Target, a putative bacterial pterin-4-alpha-carbinolamine dehydratase: MPETLNPQQFNDLDNWDVDEKGQKISRSFKFKDFKEAWAFMSKCADYAEKMDHHPEWSNVYNKVEVTLTTHDAGGLTQKDLHLAQAMNSFSG

Starting binder, a nanobody (VHH): QVQLQESGGGLVQPGGSLRLSCAASGLISDIIGMSWYRQAPGKERELVATTFVEFGATQYADSVKGRFTISRDNAKNTVSLQMNSLKPEDTAVYYCNLWDKKGGKVDQYWGQGTQVTVSS

Predicted structure:
Amino acid sequence: MPETLNPQQFNDLDNWDVDEKGQKISRSFKFKDFKEAWAFMSKCADYAEKMDHHPEWSNVYNKVEVTLTTHDAGGLTQKDLHLAQAMNSFSG
Amino acid sequence: QVQLQESGGGLVQPGGSLRLSCAASGLISDIIGMSWYRQAPGKERELVATTFVEFGATQYADSVKGRFTISRDNAKNTVSLQMNSLKPEDTAVYYCNLWDKKGGKVDQYWGQGTQVTVSS
Repeated sequence: MPETLNPQQFNDLDNWDVDEKGQKISRSFKFKDFKEAWAFMSKCADYAEKMDHHPEWSNVYNKVEVTLTTHDAGGLTQKDLHLAQAMNSFSG
Repeated sequence: QVQLQESGGGLVQPGGSLRLSCAASGLISDIIGMSWYRQAPGKERELVATTFVEFGATQYADSVKGRFTISRDNAKNTVSLQMNSLKPEDTAVYYCNLWDKKGGKVDQYWGQGTQVTVSS
């Protein structure tokens, strides 16, 4: 079974919020326009598919809202941390 | 199936430098990402740096930005961490981490760790 991580292990992860129960992390990303938001989402989708770990997310124009969790584990795992790191890197 | 071996740790004075290396061996197919984490006694393991293979991108913890540099040698499946301007708070066991995809299956691997001690 994948081991869940506690919220302290996300302390060095820039700009993500851990929910009250320590089971989900979320971040809002904002871009210049839709084209840049879509380019970001496309990079993230490719990486998520490589990891076989996919975000809960939505996009409105230049904004992308992202939530990560590992449903099978009932909380946060190393996959959530790694995917969040990738999204941070692709956004800058 | 995959084995990771860290090296390059040691004792160094504040302000000094060390270069860590992680060699990956075994049946590796499609490396997705390689990372360095660290763990001090009594603390949780924390992110230091990550390289995202096909995207040419890196990510660093705020506490090490500007001081540490992660790099990868694709030909040798080796990742390195150049650590400059070391501080006592960098003292920890440093672990290499690798994500690999083989036959559609994604697996994570950890090394045994290498000790870095920054002390006068």

The site is mostly helical, built around target Y47, K50 and M51 and the stretch from Q78 to F90, with loop residues N6, D12 and D14 at its edge. The binder meets it with all three CDRs and part of its framework. Numbering is sequential along each chain, with no antibody scheme applied.

Every structure and outcome here is a model's prediction, untested by experiment. Each variant is built from, and compared with, the incumbent, the best design up to that point.

## S35T/F55M

Q: Binder S35, in CDR1, grazes target H82, while F55, in CDR2, lies against target K43, D46, Y47, K50 and F90. Does S35T/F55M hold the target more firmly than the starting design?

A: No, about as firmly, by prediction. T35 still only grazes H82, and M55 keeps Y47 and F90. Binder Y37 and E44 lose hydrogen bonds to target Q85 and N6, at no evident cost. The starting design remains the incumbent.

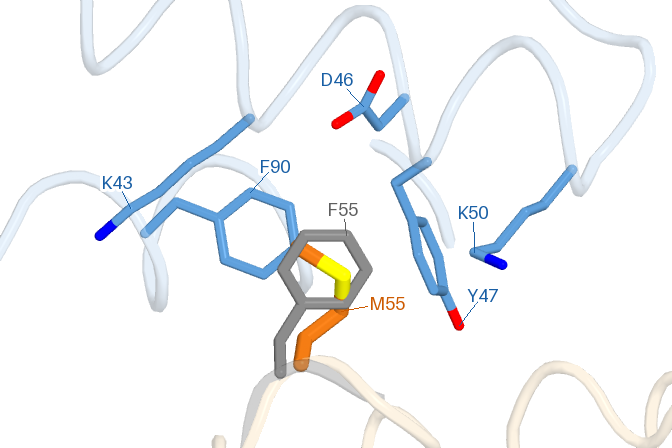
F55M near target K43, D46, Y47, K50 and F90, with the old side chain gray, the new one orange and target residues blue. In every panel, a dashed line is a polar contact in that particular model; some don't hold up in repeat predictions, and the text doesn't count them.

## F55M

Q: Is F55M alone, replacing that same ring beside target Y47 and F90, a poorer binder?

A: No, it is predicted to be equivalent, and is not kept. M55 touches target K43, Y47 and F90, giving up D46 and K50. A flexible hydrophobic chain apparently serves as well as the ring.

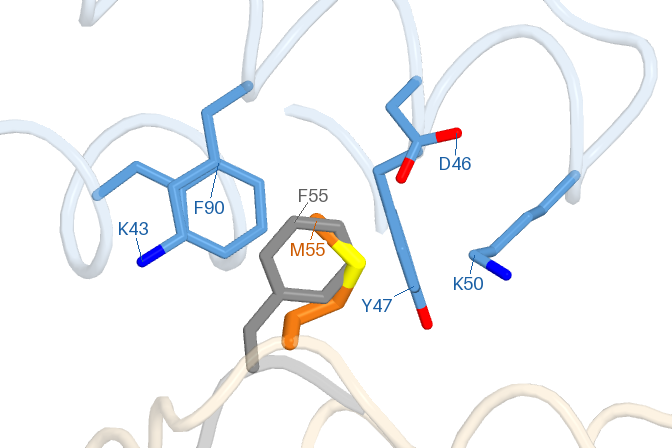
F55M with target K43, D46, Y47, K50 and F90.

## S35H

Q: Binder S35 makes only glancing contact with target H82. Should I worry about S35H?

A: Yes, predicted binding worsens greatly, and the variant cannot be placed reliably on the target. Since threonine was tolerated here alongside F55M, the likely problem is too little room for a ring.

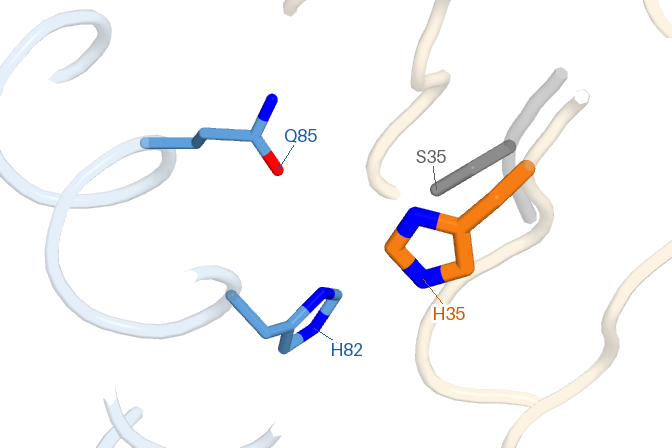
S35H with target H82 and Q85.

## W99Q

Q: Binder W99, in CDR3, rests against target Q78, K79 and H82. Would W99Q strengthen the grip?

A: No, the modelled grip is far weaker, with no trustworthy bound arrangement. Glutamine can form hydrogen bonds, but it probably cannot replace the broad, flat surface that tryptophan lays over these residues.

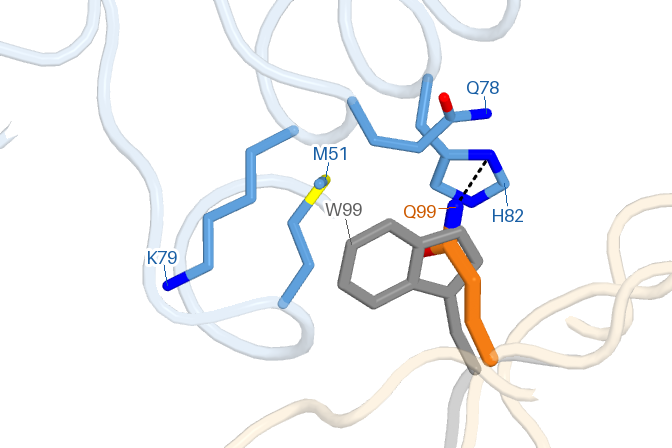
W99Q with target M51, Q78, K79 and H82.

## F52T/W99Y

Q: Binder F52, in CDR2, contacts target Y47, H82, Q85, A86 and S89, and W99 covers target Q78, K79 and H82. Should F52T/W99Y be avoided?

A: Yes, computed binding drops steeply, and the binder's placement becomes uncertain. Two aromatic side chains near H82 shrink together, so this variant cannot tell us how much each loss matters.

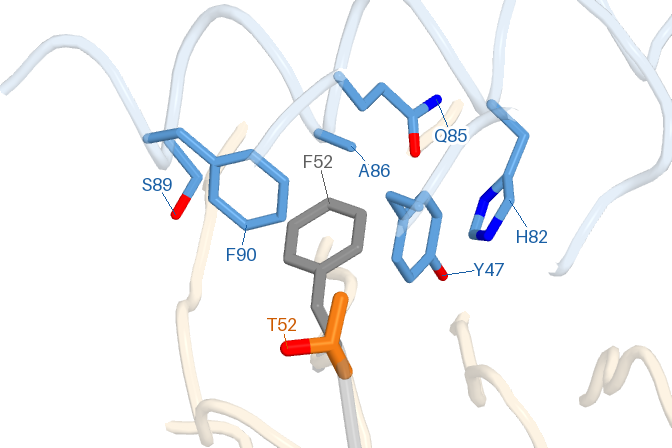
F52T, with the variant laid onto the earlier design's pose, beside target Y47, H82, Q85, A86, S89 and F90.

## G33Q

Q: Binder G33, in CDR1, just brushes target Y47 and H82. I'm curious: does G33Q leave the target more firmly bound?

A: No, less firmly in the model. Q33 hydrogen-bonds to both residues, and binder Y37 gains a bond to H82. However, Y37 loses its bond to target Q85, binder F52 leaves H82, and binder I32 leaves target M51. The added side chain seems to displace neighbors whose contacts are worth more than its own.

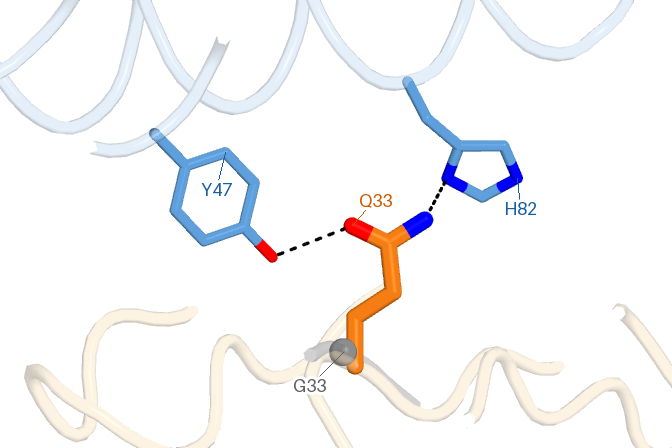
G33Q with target Y47 and H82.

## F52A

Q: F52A removes the binder ring that touches target Y47, H82, Q85, A86 and S89. Is this variant a poorer binder?

A: No, it is predicted to be about equivalent, so the incumbent stays. A52 touches target Y47 and F90, while binder T50, A57 and Q59 settle against target Q85, S89 and N88, respectively. Binder F55 sheds several contacts. CDR2 appears to compensate by resettling, so a residue with many contacts can still be replaceable.

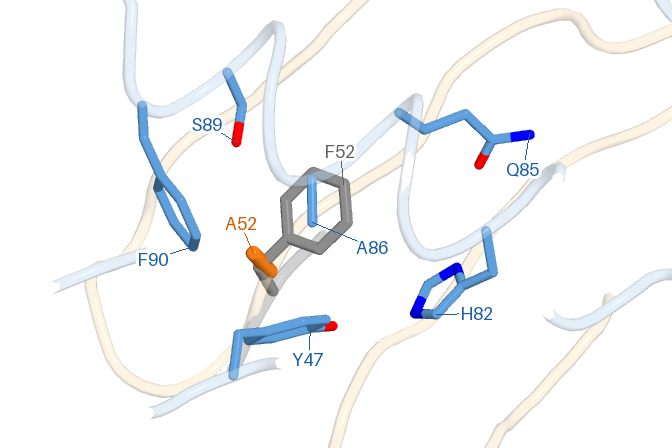
F52A with target Y47, H82, Q85, A86, S89 and F90.

## F52Y/F55L

Q: Binder F52 and F55 both touch target Y47, with F52 also reaching A86 and F55 reaching F90. Is F52Y/F55L cause for concern?

A: Yes, binding is predicted to worsen sharply, and no dependable complex emerges. Tyrosine's hydroxyl may be hard to bury, or branched leucine may fit poorly where methionine is accepted. Neither substitution is tested alone.

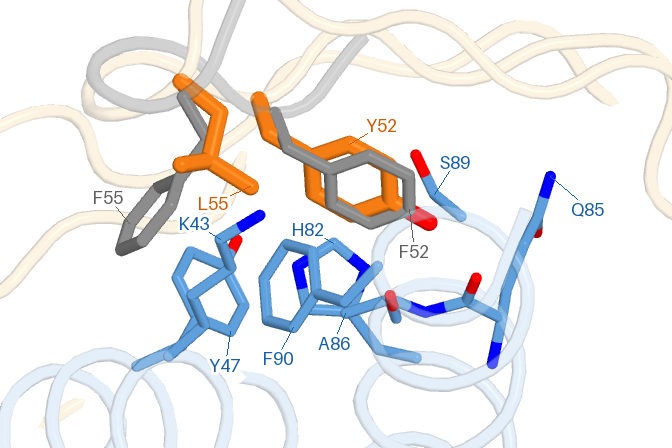
F52Y/F55L with target K43, Y47, H82, Q85, A86, S89 and F90.

## W99Y/K101S

Q: In CDR3, binder W99 covers target Q78, K79 and H82, while K101 lies along target K50 and hydrogen-bonds to the backbone of E49 and K50. Would W99Y/K101S tighten the grip?

A: No, it weakens the predicted grip. Y99 touches H82 and bonds to the Q78 backbone, and S101 keeps only the K50 backbone bond. Binder I32 and F55 also lose contacts. Both new side chains are smaller, and reduced coverage plausibly explains the decline.

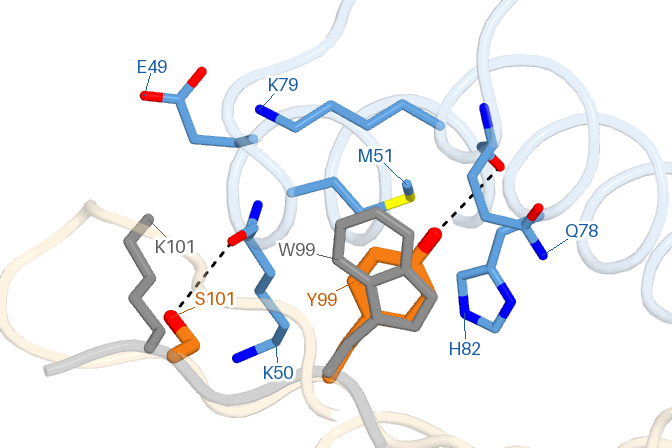
W99Y/K101S with target E49, K50, M51, Q78, K79 and H82.

## E54I/F55I

Q: Binder E54, in CDR2, forms a salt bridge with target K50, and F55 spans target K43, D46, Y47, K50 and F90. Should E54I/F55I be avoided?

A: Yes, modelled binding drops. I54 touches K50 but cannot pair with its charge, and I55 reaches only F90. Binder A57 also leaves F90, and binder T58 loses its backbone bond to target S89. The missing salt bridge, the shifted loop or both could be responsible.

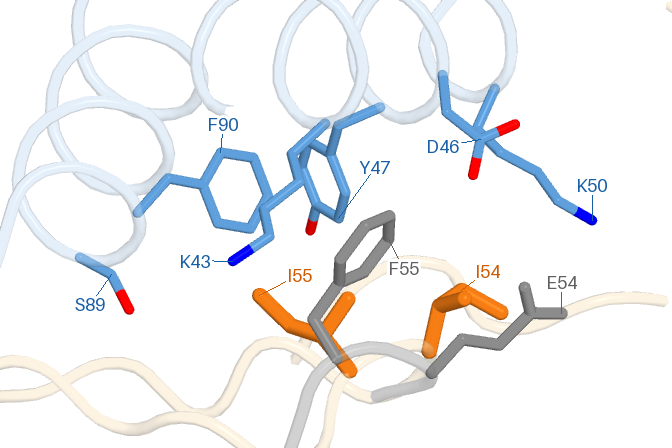
E54I/F55I with target K43, D46, Y47, K50, S89 and F90.

## W99Y

Q: What about W99Y by itself, where the binder's tryptophan meets target Q78, K79 and H82? Is the target held more firmly?

A: No, less firmly, by prediction. Y99 retains Q78 and H82 and adds a bond to the Q78 backbone, but loses K79. Binder F55 also slips from target D46 and K50. With tyrosine costing less than glutamine does, this patch appears to reward aromatic area. W99Y could account for the decline of W99Y/K101S, but seemingly only part of the steeper fall of F52T/W99Y.

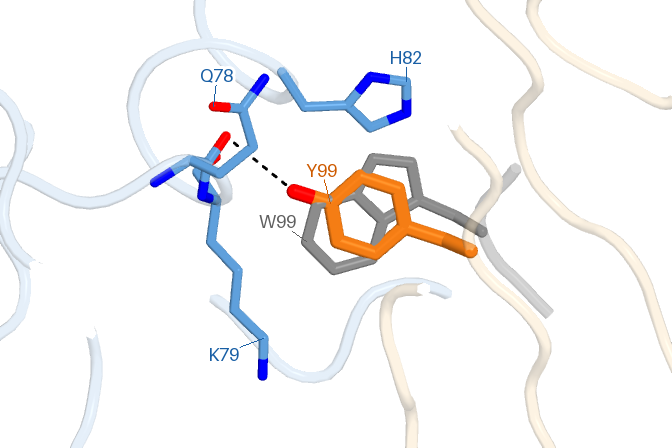
W99Y with target Q78, K79 and H82.

## A57G

Q: Binder A57, in CDR2, sits against target F90. Is the A57G variant a poorer binder than the incumbent?

A: No, it is predicted to bind better, and becomes the new incumbent. G57 only skims target S89, and binder T58 loses its backbone bond there, but binder Q59 now lies against target Q85, N88 and S89. Removing a methyl group and freeing the backbone may let this stretch settle closer to the helix.

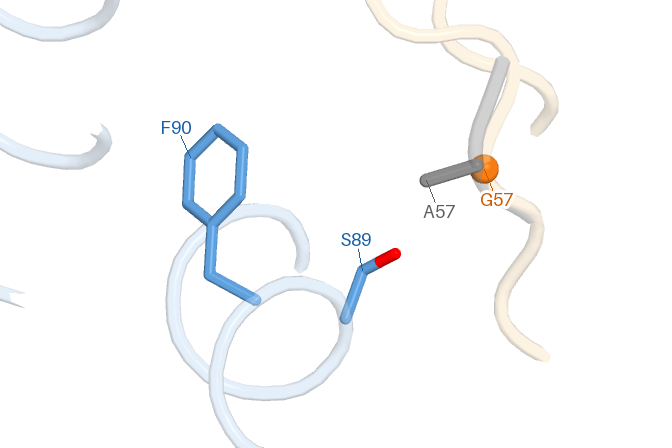
A57G with target S89 and F90.

## T50Y

Q: Binder T50, in CDR2, hydrogen-bonds to target Q85. Should I be uneasy about T50Y?

A: Yes, predicted binding is far worse, and the model finds no convincing way to seat the binder. Tyrosine also has a hydroxyl, but carries it on a long, rigid ring that probably crowds the helix around Q85.

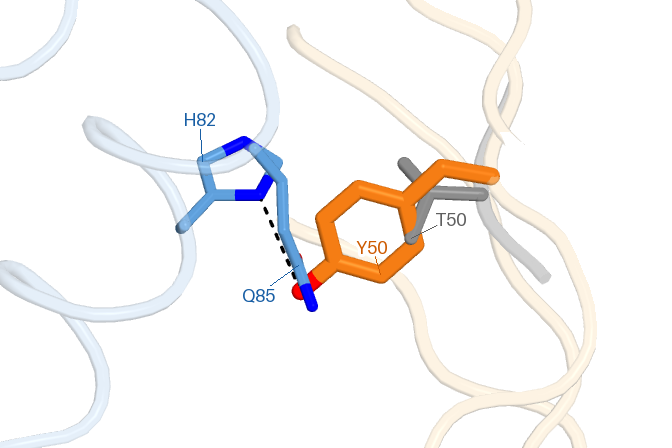
T50Y with target H82 and Q85.

## I32L

Q: Binder I32, in CDR1, nestles against target Y47, K50 and M51, and its backbone hydrogen-bonds to Y47. Would I32L strengthen the grip?

A: Yes, it strengthens computed binding, and joins A57G in the incumbent. L32 keeps the same partners, and framework residue R45 gains a hydrogen bond to target Q78. Leucine's different branching may suit this largely hydrophobic patch, though the contacts do little to explain the gain.

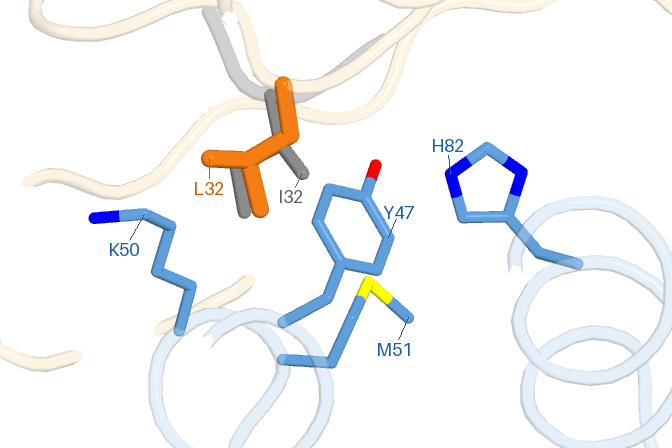
I32L with target Y47, K50, M51 and H82.

## L32Q

Q: Binder L32 now occupies that patch of target Y47, K50 and M51. Should L32Q be avoided?

A: Yes, predicted binding falls, so leucine stays. Q32 still touches Y47 and K50, but loses M51 and the backbone bond to Y47. Binder K101 also loses its bonds to the backbone of target E49 and K50. A polar amide is probably a poor match for methionine.

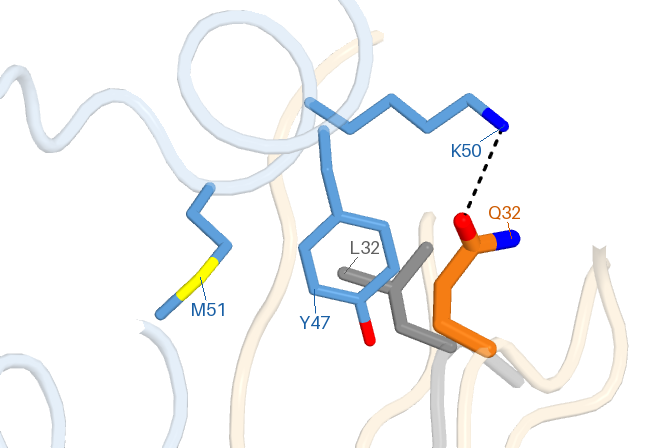
L32Q with target Y47, K50 and M51.

## V106N/Q108D

Q: In CDR3, binder V106 touches target M51, and Q108 touches target Q78. Does V106N/Q108D leave the target more firmly bound?

A: No, far less firmly in the model. N106 leaves M51 and merely grazes target K79. D108 keeps Q78 and hydrogen-bonds to target H82, but binder F52 leaves H82, and binder Y37 and R45 lose their bonds to target Q85 and Q78. Losing hydrophobic cover on M51 or partly burying a charge could each contribute.

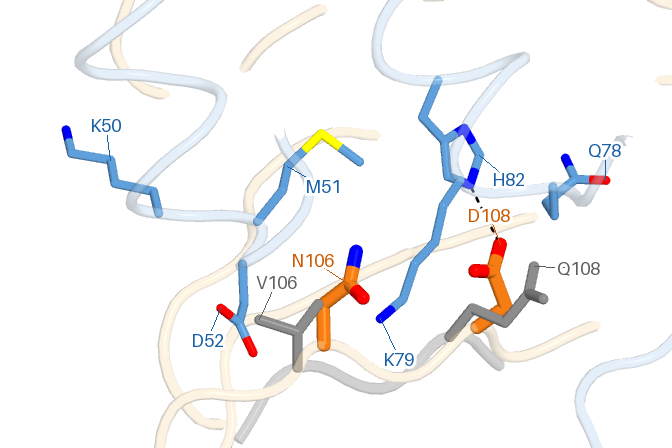
V106N/Q108D with target K50, M51, D52, Q78, K79 and H82.

## Q59H/K101R

Q: Binder Q59 lies against target Q85, N88 and S89, while K101 rests on target K50 and bonds to the backbone of E49 and K50. Is Q59H/K101R a poorer binder?

A: No, it is a better one by prediction, and both substitutions are kept. H59 touches Q85 and N88 and adds a hydrogen bond to N88. R101 keeps the K50 contact and backbone bond, while binder R45 loses its bond to target Q78. The new N88 bond may help, as may arginine's broad hydrogen-bonding tip, but their shares cannot be separated.

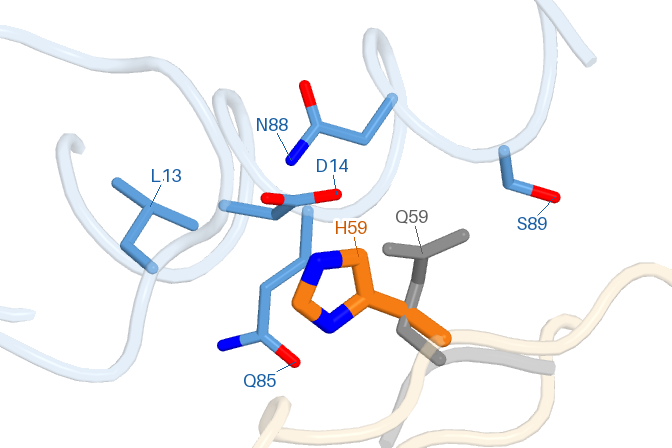
Q59H with target L13, D14, Q85, N88 and S89.

## What the target wants

The best design overall carries I32L/A57G/Q59H/K101R. It has a confidently modelled interface and is predicted to bind far better than the starting nanobody.

Final sequence: QVQLQESGGGLVQPGGSLRLSCAASGLISDILGMSWYRQAPGKERELVATTFVEFGGTHYADSVKGRFTISRDNAKNTVSLQMNSLKPEDTAVYYCNLWDRKGGKVDQYWGQGTQVTVSS

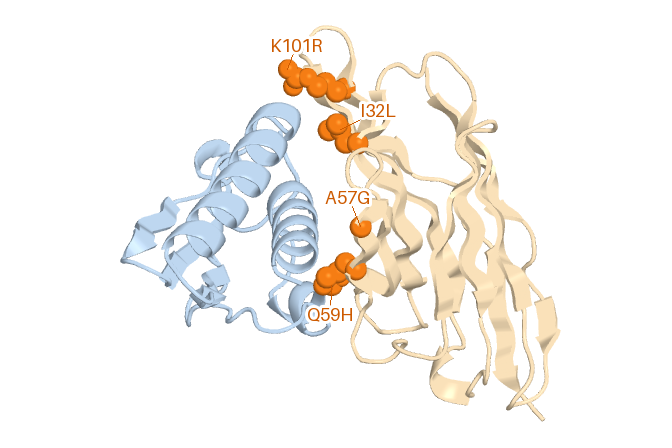
The final complex, with the target pale blue, the binder pale orange and the side chains that differ from the start as orange spheres.

The predictions favor tryptophan at binder position 99, spread over target M51, Q78, K79 and H82, and a hydrophobic residue at 32, with leucine the best of those tried, against target Y47, K50 and M51. Along the target helix from Q85 to F90, they favor a small hydrogen-bonding residue at binder 50, glycine at 57, and histidine at 59 together with arginine at 101, which reaches target K50.

Binder V106 on target M51 and the salt bridge from binder E54 to target K50 look worth keeping, though each is changed only as part of a pair. Binder positions 52 and 55 allow some freedom, accepting alanine and methionine respectively, but F52Y/F55L fares badly.

The predictions disfavor added bulk at binder 33, 35 and 50, smaller side chains at 99, and polar replacements facing target M51. On this surface, a new hydrogen bond seldom seems to repay the loss of close hydrophobic contact.